An antibody Fv against a sunflower heavy metal-associated domain

The binder covered a helix, a neighbouring strand and nearby loops of a heavy metal-associated domain superfamily protein from Helianthus annuus. On this surface, a nonpolar patch of alanine, leucine and methionine lay between a row of basic side chains on the helix and, near the helix's start, an aspartate and a lysine.

Target sequence: MLQKKIVINIQTNCEKCRTEAMKAAAKALGVNSVEVQGEDKKRMVVIGEGVDAAALTKLVRKKIKNASLEMVQQL

Starting binder: VH: QVQLQESGPELVKPGASVKISCKASGYTFVRLAMSWVKQSNGKSLEWIGIIYEADGDTNYNQKFKGKATLTVDQASSTAYMQLNSLTSEDSAVYYCVRAIPESLGLGYWGQGTTLTVSS VL: DIVLTQSPSSIYASLGERVTLTCKASQDIGSELNWFQQKPGKSPKTLIYRASKLADGVPSRFSGGGSGQDYSLTISSLEFEDIGIYYCLQDDDYPYTFGGGTRLEIK

A model of the two together, with the target as the first chain:
Amino acid sequence: MLQKKIVINIQTNCEKCRTEAMKAAAKALGVNSVEVQGEDKKRMVVIGEGVDAAALTKLVRKKIKNASLEMVQQL
Amino acid sequence: QVQLQESGPELVKPGASVKISCKASGYTFVRLAMSWVKQSNGKSLEWIGIIYEADGDTNYNQKFKGKATLTVDQASSTAYMQLNSLTSEDSAVYYCVRAIPESLGLGYWGQGTTLTVSS
Amino acid sequence: DIVLTQSPSSIYASLGERVTLTCKASQDIGSELNWFQQKPGKSPKTLIYRASKLADGVPSRFSGGGSGQDYSLTISSLEFEDIGIYYCLQDDDYPYTFGGGTRLEIK
Repeated sequence: MLQKKIVINIQTNCEKCRTEAMKAAAKALGVNSVEVQGEDKKRMVVIGEGVDAAALTKLVRKKIKNASLEMVQQL
Repeated sequence: QVQLQESGPELVKPGASVKISCKASGYTFVRLAMSWVKQSNGKSLEWIGIIYEADGDTNYNQKFKGKATLTVDQASSTAYMQLNSLTSEDSAVYYCVRAIPESLGLGYWGQGTTLTVSS
Repeated sequence: DIVLTQSPSSIYASLGERVTLTCKASQDIGSELNWFQQKPGKSPKTLIYRASKLADGVPSRFSGGGSGQDYSLTISSLEFEDIGIYYCLQDDDYPYTFGGGTRLEIK
């Protein structure tokens, strides 16, 4: 029932890699929204319910190898 | 200076339950996750499960479903693991392991809690 | 479950010697392989994460490598404080799993 916010650092200058990572994240079970934030577009923000942050991070790493989990926050 | 302080050694009888605590300091508790690890006979290591500090969401190793229950108390920055229906096979050292951004399976280790189950 | 096989099970080596430990995964784990050290009577200490990234406070004589299924930990020049057991751990997929350990002795 409660939504959570997951922040994943994505350190890439590859626009296509970023787009593919966003698409992959958006398909994950429980994800409601995916957004890239920051002036440098190095943060992926995911909002969802019942989303496993570790599993999501590994999914994003398949597209952006150096992605890392920054934060999980209850909304 | 991340520090994890586990509760002290436990000696219990078969069939009982025990609750091990892991108090965190030196970081903002609610941001990431805590794993629990069983070490049997000073060698064999098994991952029990992971709990997210912010919302208490969990993922368990199938082998420990029904045996272990993970919880968190944000107010005291403490993670807990309850072990139920204890047998001699549950005798082990149990570690809490706080995740880091680069690795959710490793990070900072507690000092370990020795559990001895004897009749 | 992903099985990690460490070899050798024991190493007996001299001070100053170069030592290499290996860890083989039962499937490609995408460099999601970590190493930790457990000294006698002590809790574990993280050495390497993501196959090759040195953890804070770990001496530069430690290094990690490998990819896919095959990973290694190297100690470039053995020191007396390096006695202990070394484990690999994968966190690529649930459940997270450990290798059986490599015991390192110095003489």

All structures and binding changes described here were predicted by computation, and none was observed experimentally. Binder residues are marked VH or VL and numbered sequentially along each chain. Each trial was made from, and compared with, the parent sequence, meaning the best design up to that point.

Trial 1. VH p.Arg31Leu + VL p.Gly30Tyr + VL p.Asp92Ile gave a predicted gain in binding. In CDR-H1, VH Arg31 had rested on target Met71 and made a backbone hydrogen bond with Val72; the leucine lay against target Leu69, which VH Leu32 released as the pose shifted. VL Tyr30 in CDR-L1 reached target Lys62 where glycine had made no lasting contact, and VL Ile92 in CDR-L3 covered target Lys58 and Lys62 where aspartate had only grazed Lys58. Burying the hydrocarbon stems of these lysines may have helped, though no substitution was tested alone. All three were carried forward.

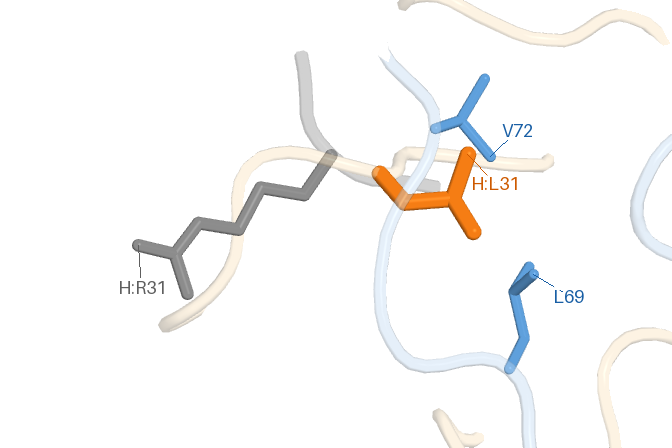
VH p.Arg31Leu near target Leu69 and Val72, with the old binder overlaid on the new pose, the old side chain gray, the new one orange and target residues blue. Only one of the repeated predictions is pictured each time, with dashes for its possible hydrogen bonds; only those that persist from model to model count as bonds in the text.

Trial 2. VL p.Asp93Tyr was predicted to bind worse. This CDR-L3 aspartate had formed a salt bridge with target Lys62. Tyrosine hydrogen-bonded to that lysine and lay along it, while VL Ile92 lost its contact with target Lys58 and the VH Leu104 backbone gained one. The neutral contacts apparently did not make up for the charge pair.

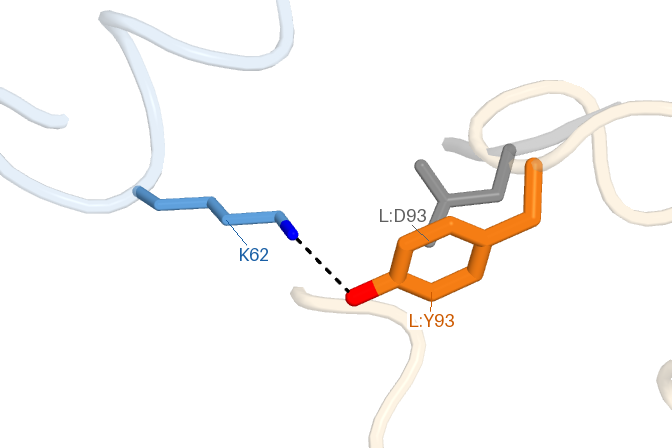
VL p.Asp93Tyr beside target Lys62.

Trial 3. VH p.Ala54Val + VL p.Asp91Tyr + VL p.Tyr96Phe produced a large predicted loss. VL Asp91 in CDR-L3 had held target Lys58 through both a salt bridge and a backbone hydrogen bond, whereas VH Ala54 and VL Tyr96 had only brushed target Gln74 and Lys58, respectively. The variant could not be placed reliably, so removal of the carboxylate was a plausible but unproven cause.

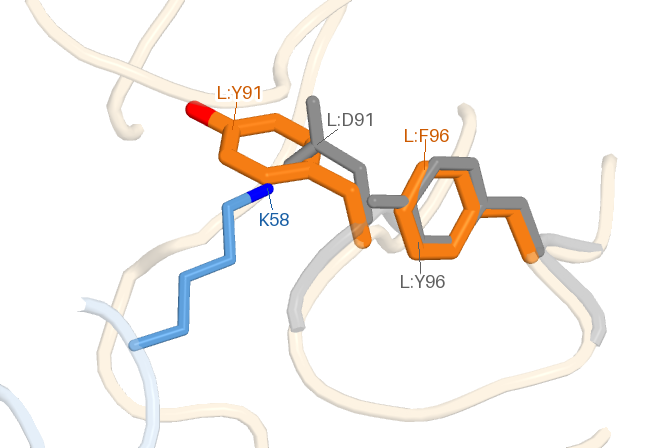
VL p.Asp91Tyr + VL p.Tyr96Phe around target Lys58, with the variant overlaid on the parent pose.

Trial 4. VH p.Tyr52Trp was predicted to impair binding. The CDR-H2 tyrosine had hydrogen-bonded to target Asp52 and sat against Asp52 and Ala54. No dependable pose emerged with tryptophan, whose larger ring may have been hard to accommodate at the start of the helix.

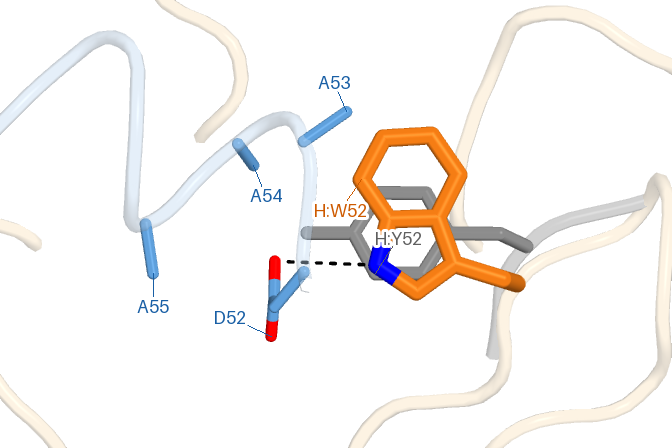
VH p.Tyr52Trp beside target Asp52, Ala53, Ala54 and Ala55.

Trial 5. VH p.Leu104Phe + VL p.Asp91Pro was predicted to bind much worse. VH Leu104 in CDR-H3 had nestled among target Ala54, Thr57 and Leu69, and VL Asp91 had paired with target Lys58. Phenylalanine added bulk, while proline removed a charge and constrained the backbone. Either could explain why the complex no longer had a well-defined arrangement.

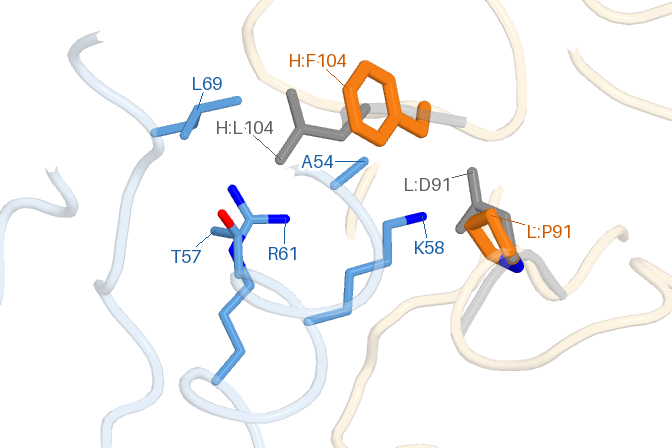
VH p.Leu104Phe + VL p.Asp91Pro overlaid on the parent pose, with target Ala54, Thr57, Lys58, Arg61 and Leu69.

Trial 6. With VL p.Asp93Lys came a large predicted loss. The acidic partner of target Lys62 became a positive side chain, and the binding mode became uncertain. Repulsion would explain why lysine fared worse here than neutral tyrosine had.

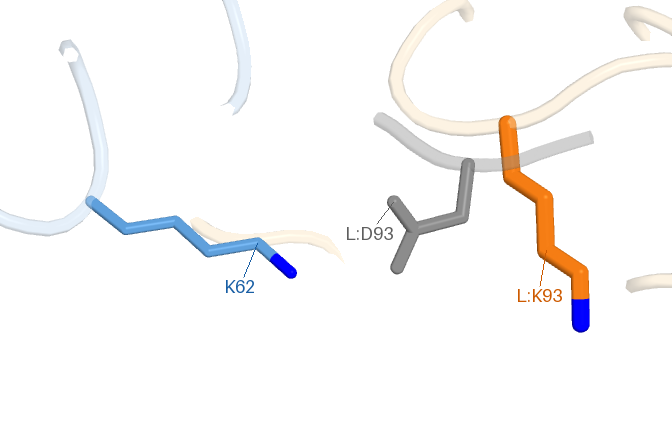
VL p.Asp93Lys beside target Lys62.

Trial 7. VH p.Leu104Trp was predicted to impair binding severely. Leucine's contacts with target Ala54, Thr57 and Leu69 had no trustworthy counterpart in the variant, which could not be positioned with confidence. This lone substitution suggested that the nonpolar site suited a medium aliphatic side chain and lacked room for an indole.

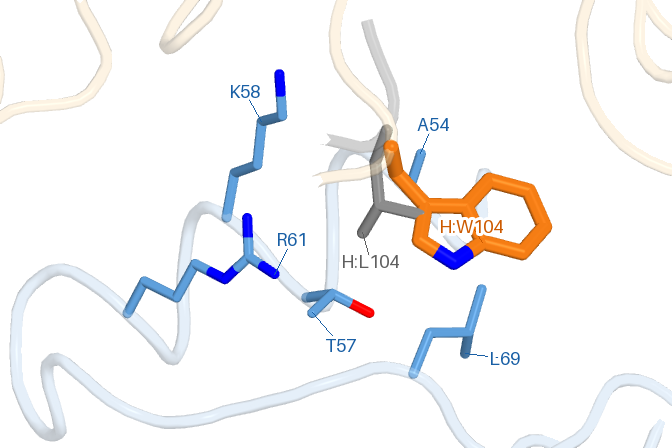
VH p.Leu104Trp overlaid on the parent pose, with target Ala54, Thr57, Lys58, Arg61 and Leu69.

Trial 8. VL p.Tyr96Pro led to a large predicted loss. The tyrosine had only skimmed target Lys58, so its target contacts did not explain the result, and the variant had no reliable pose. Proline may have distorted CDR-L3 or its fit against VH.

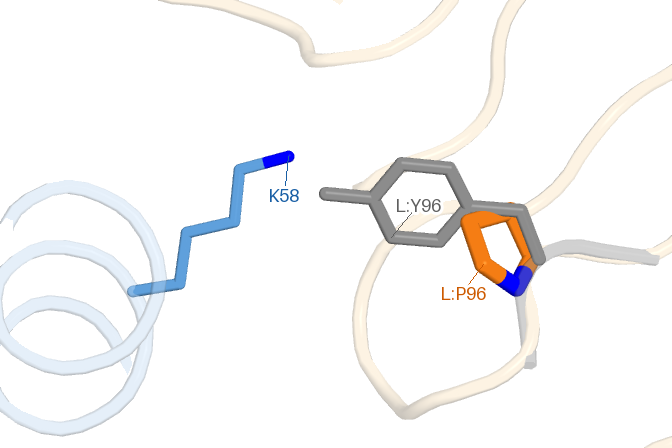
VL p.Tyr96Pro overlaid on the parent pose, near target Lys58.

Trial 9. VH p.Tyr52Thr + VH p.Asp57Thr led to a large predicted gain. In CDR-H2, VH Tyr52 gave up its hydrogen bond to target Asp52 and its packing there and on Ala54, and VH Asp57 gave up a salt bridge to target Lys4. VH Thr52 just reached target Asp52, and VH Thr57 lightly met target Lys4, Gly50 and Val51. These sparser contacts did not explain the gain, but the VH Ser103 backbone acquired a hydrogen bond to target Arg61, suggesting that a less bulky loop let the binder seat better. Both substitutions entered the parent sequence.

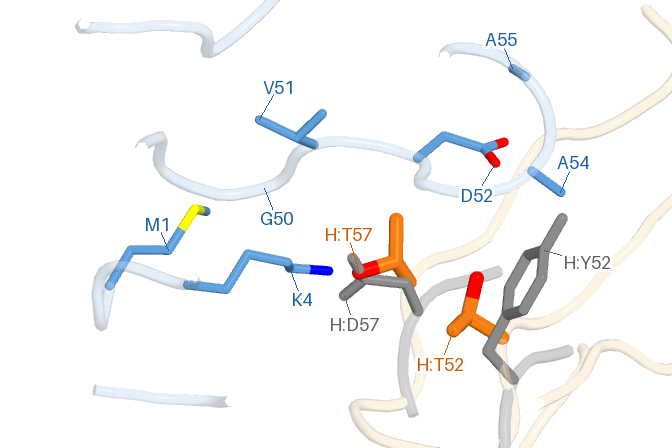
VH p.Tyr52Thr + VH p.Asp57Thr with target residues including Lys4, Gly50, Val51, Asp52 and Ala54.

Trial 10. VH p.Asp55Leu + VL p.Glu32Asp + VL p.Tyr94Arg was predicted to bind far worse. VH position 55 exchanged a salt bridge with target Lys4 for a glancing contact with Gln74, while the shorter acid at VL position 32 still paired with target Lys58 and Arg61. In CDR-L3, VL Tyr94 had hydrogen-bonded to target Asp52 and covered Asp52 and Ala55. Arginine offered only a salt bridge to that aspartate, whose hydrogen bond from VH Asn59 also disappeared. Disturbing this network may have been costly, but the three effects could not be separated.

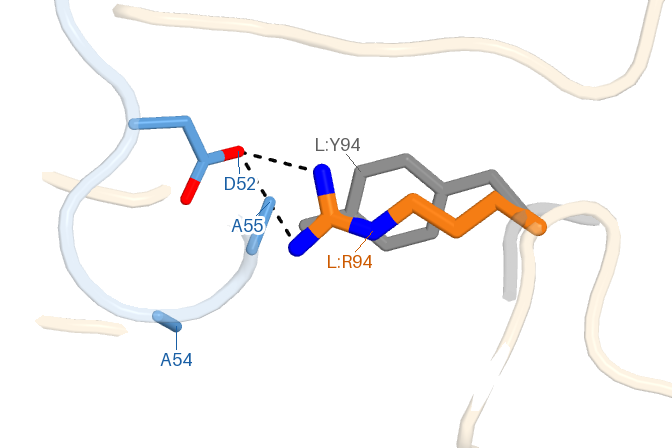
VL p.Tyr94Arg beside target Asp52, Ala54 and Ala55.

Trial 11. VH p.Asp55Pro was predicted to improve binding. The aspartate's salt bridge to target Lys4 vanished and proline made no persistent contact, so the interface offered no direct explanation. Proline may have steadied the CDR-H2 turn in a useful shape. It was retained in the parent sequence.

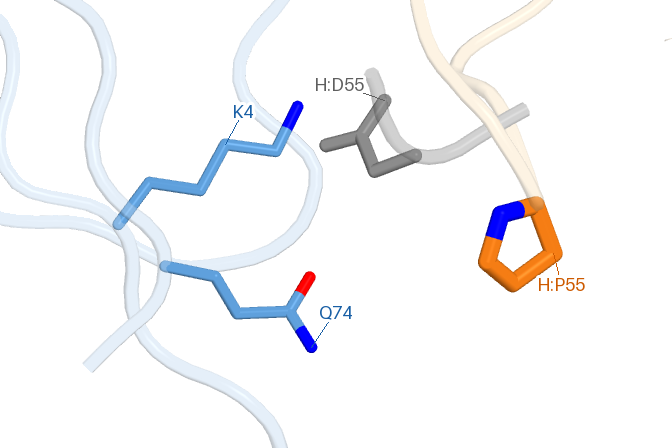
VH p.Asp55Pro with target Lys4 and Gln74.

Trial 12. For VL p.Tyr30Ile + VL p.Asp93Tyr, the predicted loss was large. Both original residues had engaged target Lys62, the ring by packing and the acid by charge, and without them no convincing pose was found. The aspartate substitution had already been unfavorable alone in trial 2, and losing the ring probably compounded it.

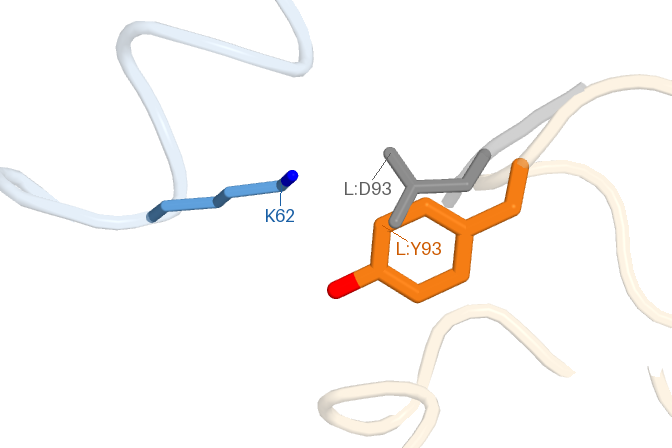
The VL p.Asp93Tyr substitution with target Lys62.

Trial 13. VH p.Gly105Trp was predicted to impair binding greatly. The CDR-H3 glycine had been marginally in contact with target Lys58, and tryptophan found no stable partner. Contacts were also lost between VH Val30 and target Met71, VH Leu31 and target Ala54, and the VH Glu102 backbone and target Arg61. The added bulk seemed to disturb the seating of both CDR-H3 and CDR-H1.

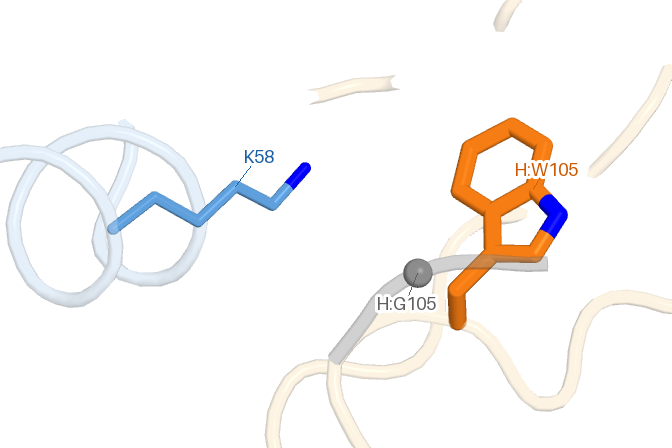
VH p.Gly105Trp near target Lys58.

Trial 14. VH p.Pro55Asp + VL p.Ile92Asp, restoring two starting residues, gave a large predicted loss. The aspartates formed salt bridges with target Lys4 and Lys62, respectively, but isoleucine's packing over target Lys58 and Lys62 was gone. VH Val30 and Leu31 left target Met71 and Ala54, and VH Thr57 lost a hydrogen bond to target Lys4. Since position 55 alone had made a smaller difference in trial 11, nonpolar cover at VL position 92 probably mattered too.

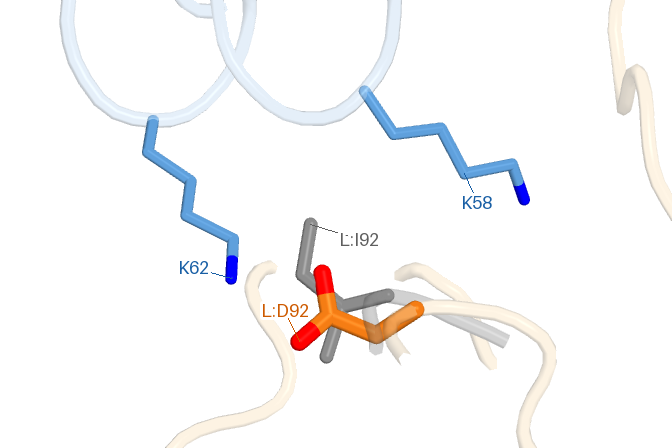
VL p.Ile92Asp beside target Lys58 and Lys62.

Trial 15. The reversion VH p.Thr52Tyr was predicted to bind worse. Where threonine had made little contact, tyrosine regained its hydrogen bond to target Asp52 and its packing on Asp52 and Ala54. However, VH Thr57 lost its hold on target Lys4 and Asp52, and the VH Ser103 backbone released target Arg61. This isolated a benefit of threonine at position 52, probably because its small size let other residues engage.

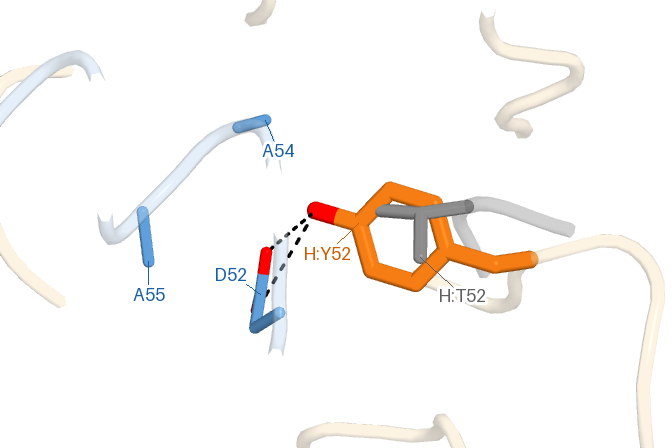
VH p.Thr52Tyr beside target Asp52, Ala54 and Ala55.

Trial 16. VH p.Glu102Pro + VL p.Tyr30Ile resulted in a large predicted loss. In CDR-H3, the backbone hydrogen bond at VH position 102 moved from target Arg61 to the backbone of Leu69. VL Ile30 touched target Arg61 as well as Lys62, the tyrosine's former partner. Meanwhile, VH Val30, Leu31 and Ser103 lost contacts with target Met71, Ala54 and Lys58, respectively. Those losses may have outweighed the new contacts, though neither substitution could be blamed alone.

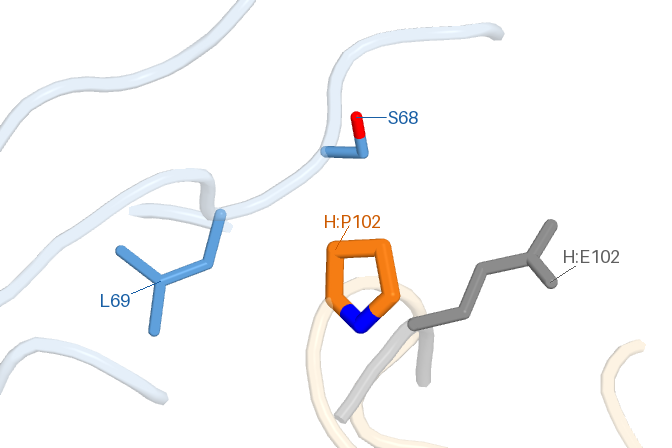
VH p.Glu102Pro near target Ser68 and Leu69, with the old binder overlaid on the new pose.

The best design overall came from trial 11 and was predicted to bind far better than the start, with a confidently modelled interface. It carried VH p.Arg31Leu + p.Tyr52Thr + p.Asp55Pro + p.Asp57Thr and VL p.Gly30Tyr + p.Asp92Ile.

Final binder: VH: QVQLQESGPELVKPGASVKISCKASGYTFVLLAMSWVKQSNGKSLEWIGIITEAPGTTNYNQKFKGKATLTVDQASSTAYMQLNSLTSEDSAVYYCVRAIPESLGLGYWGQGTTLTVSS VL: DIVLTQSPSSIYASLGERVTLTCKASQDIYSELNWFQQKPGKSPKTLIYRASKLADGVPSRFSGGGSGQDYSLTISSLEFEDIGIYYCLQDIDYPYTFGGGTRLEIK

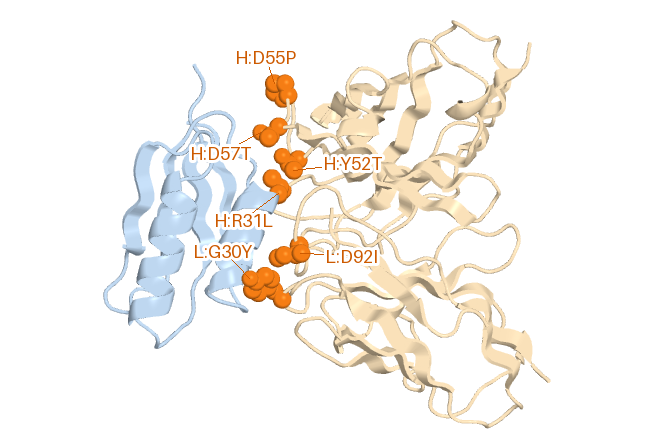
The whole final complex, with the target pale blue, the binder pale orange and side chains that differ from the start as orange spheres.

Against the target's basic helix, the predictions favored a mixture of charge pairing and nonpolar cover. Acidic VL Glu32, Asp91 and Asp93 met target Lys58, Arg61 and Lys62, with VL Tyr30 and Ile92 lying against the lysines and the VH Glu102 and Ser103 backbone supplying hydrogen bonds. The patch around target Ala54, Leu69 and Met71 suited the aliphatic VH Val30, Leu31 and Leu104. Around target Asp52, the favored design kept neutral hydrogen-bond donors at VL Tyr94 and VH Asn59, beside a compact CDR-H2 with VH Thr52, Pro55 and Thr57.

The predictions disfavored aromatic rings at VH positions 52, 104 and 105, proline at VL position 96, and every variant that removed the acid at VL position 91 or 93. An extra salt bridge was no guarantee of better predicted binding, particularly when packing was lost in exchange.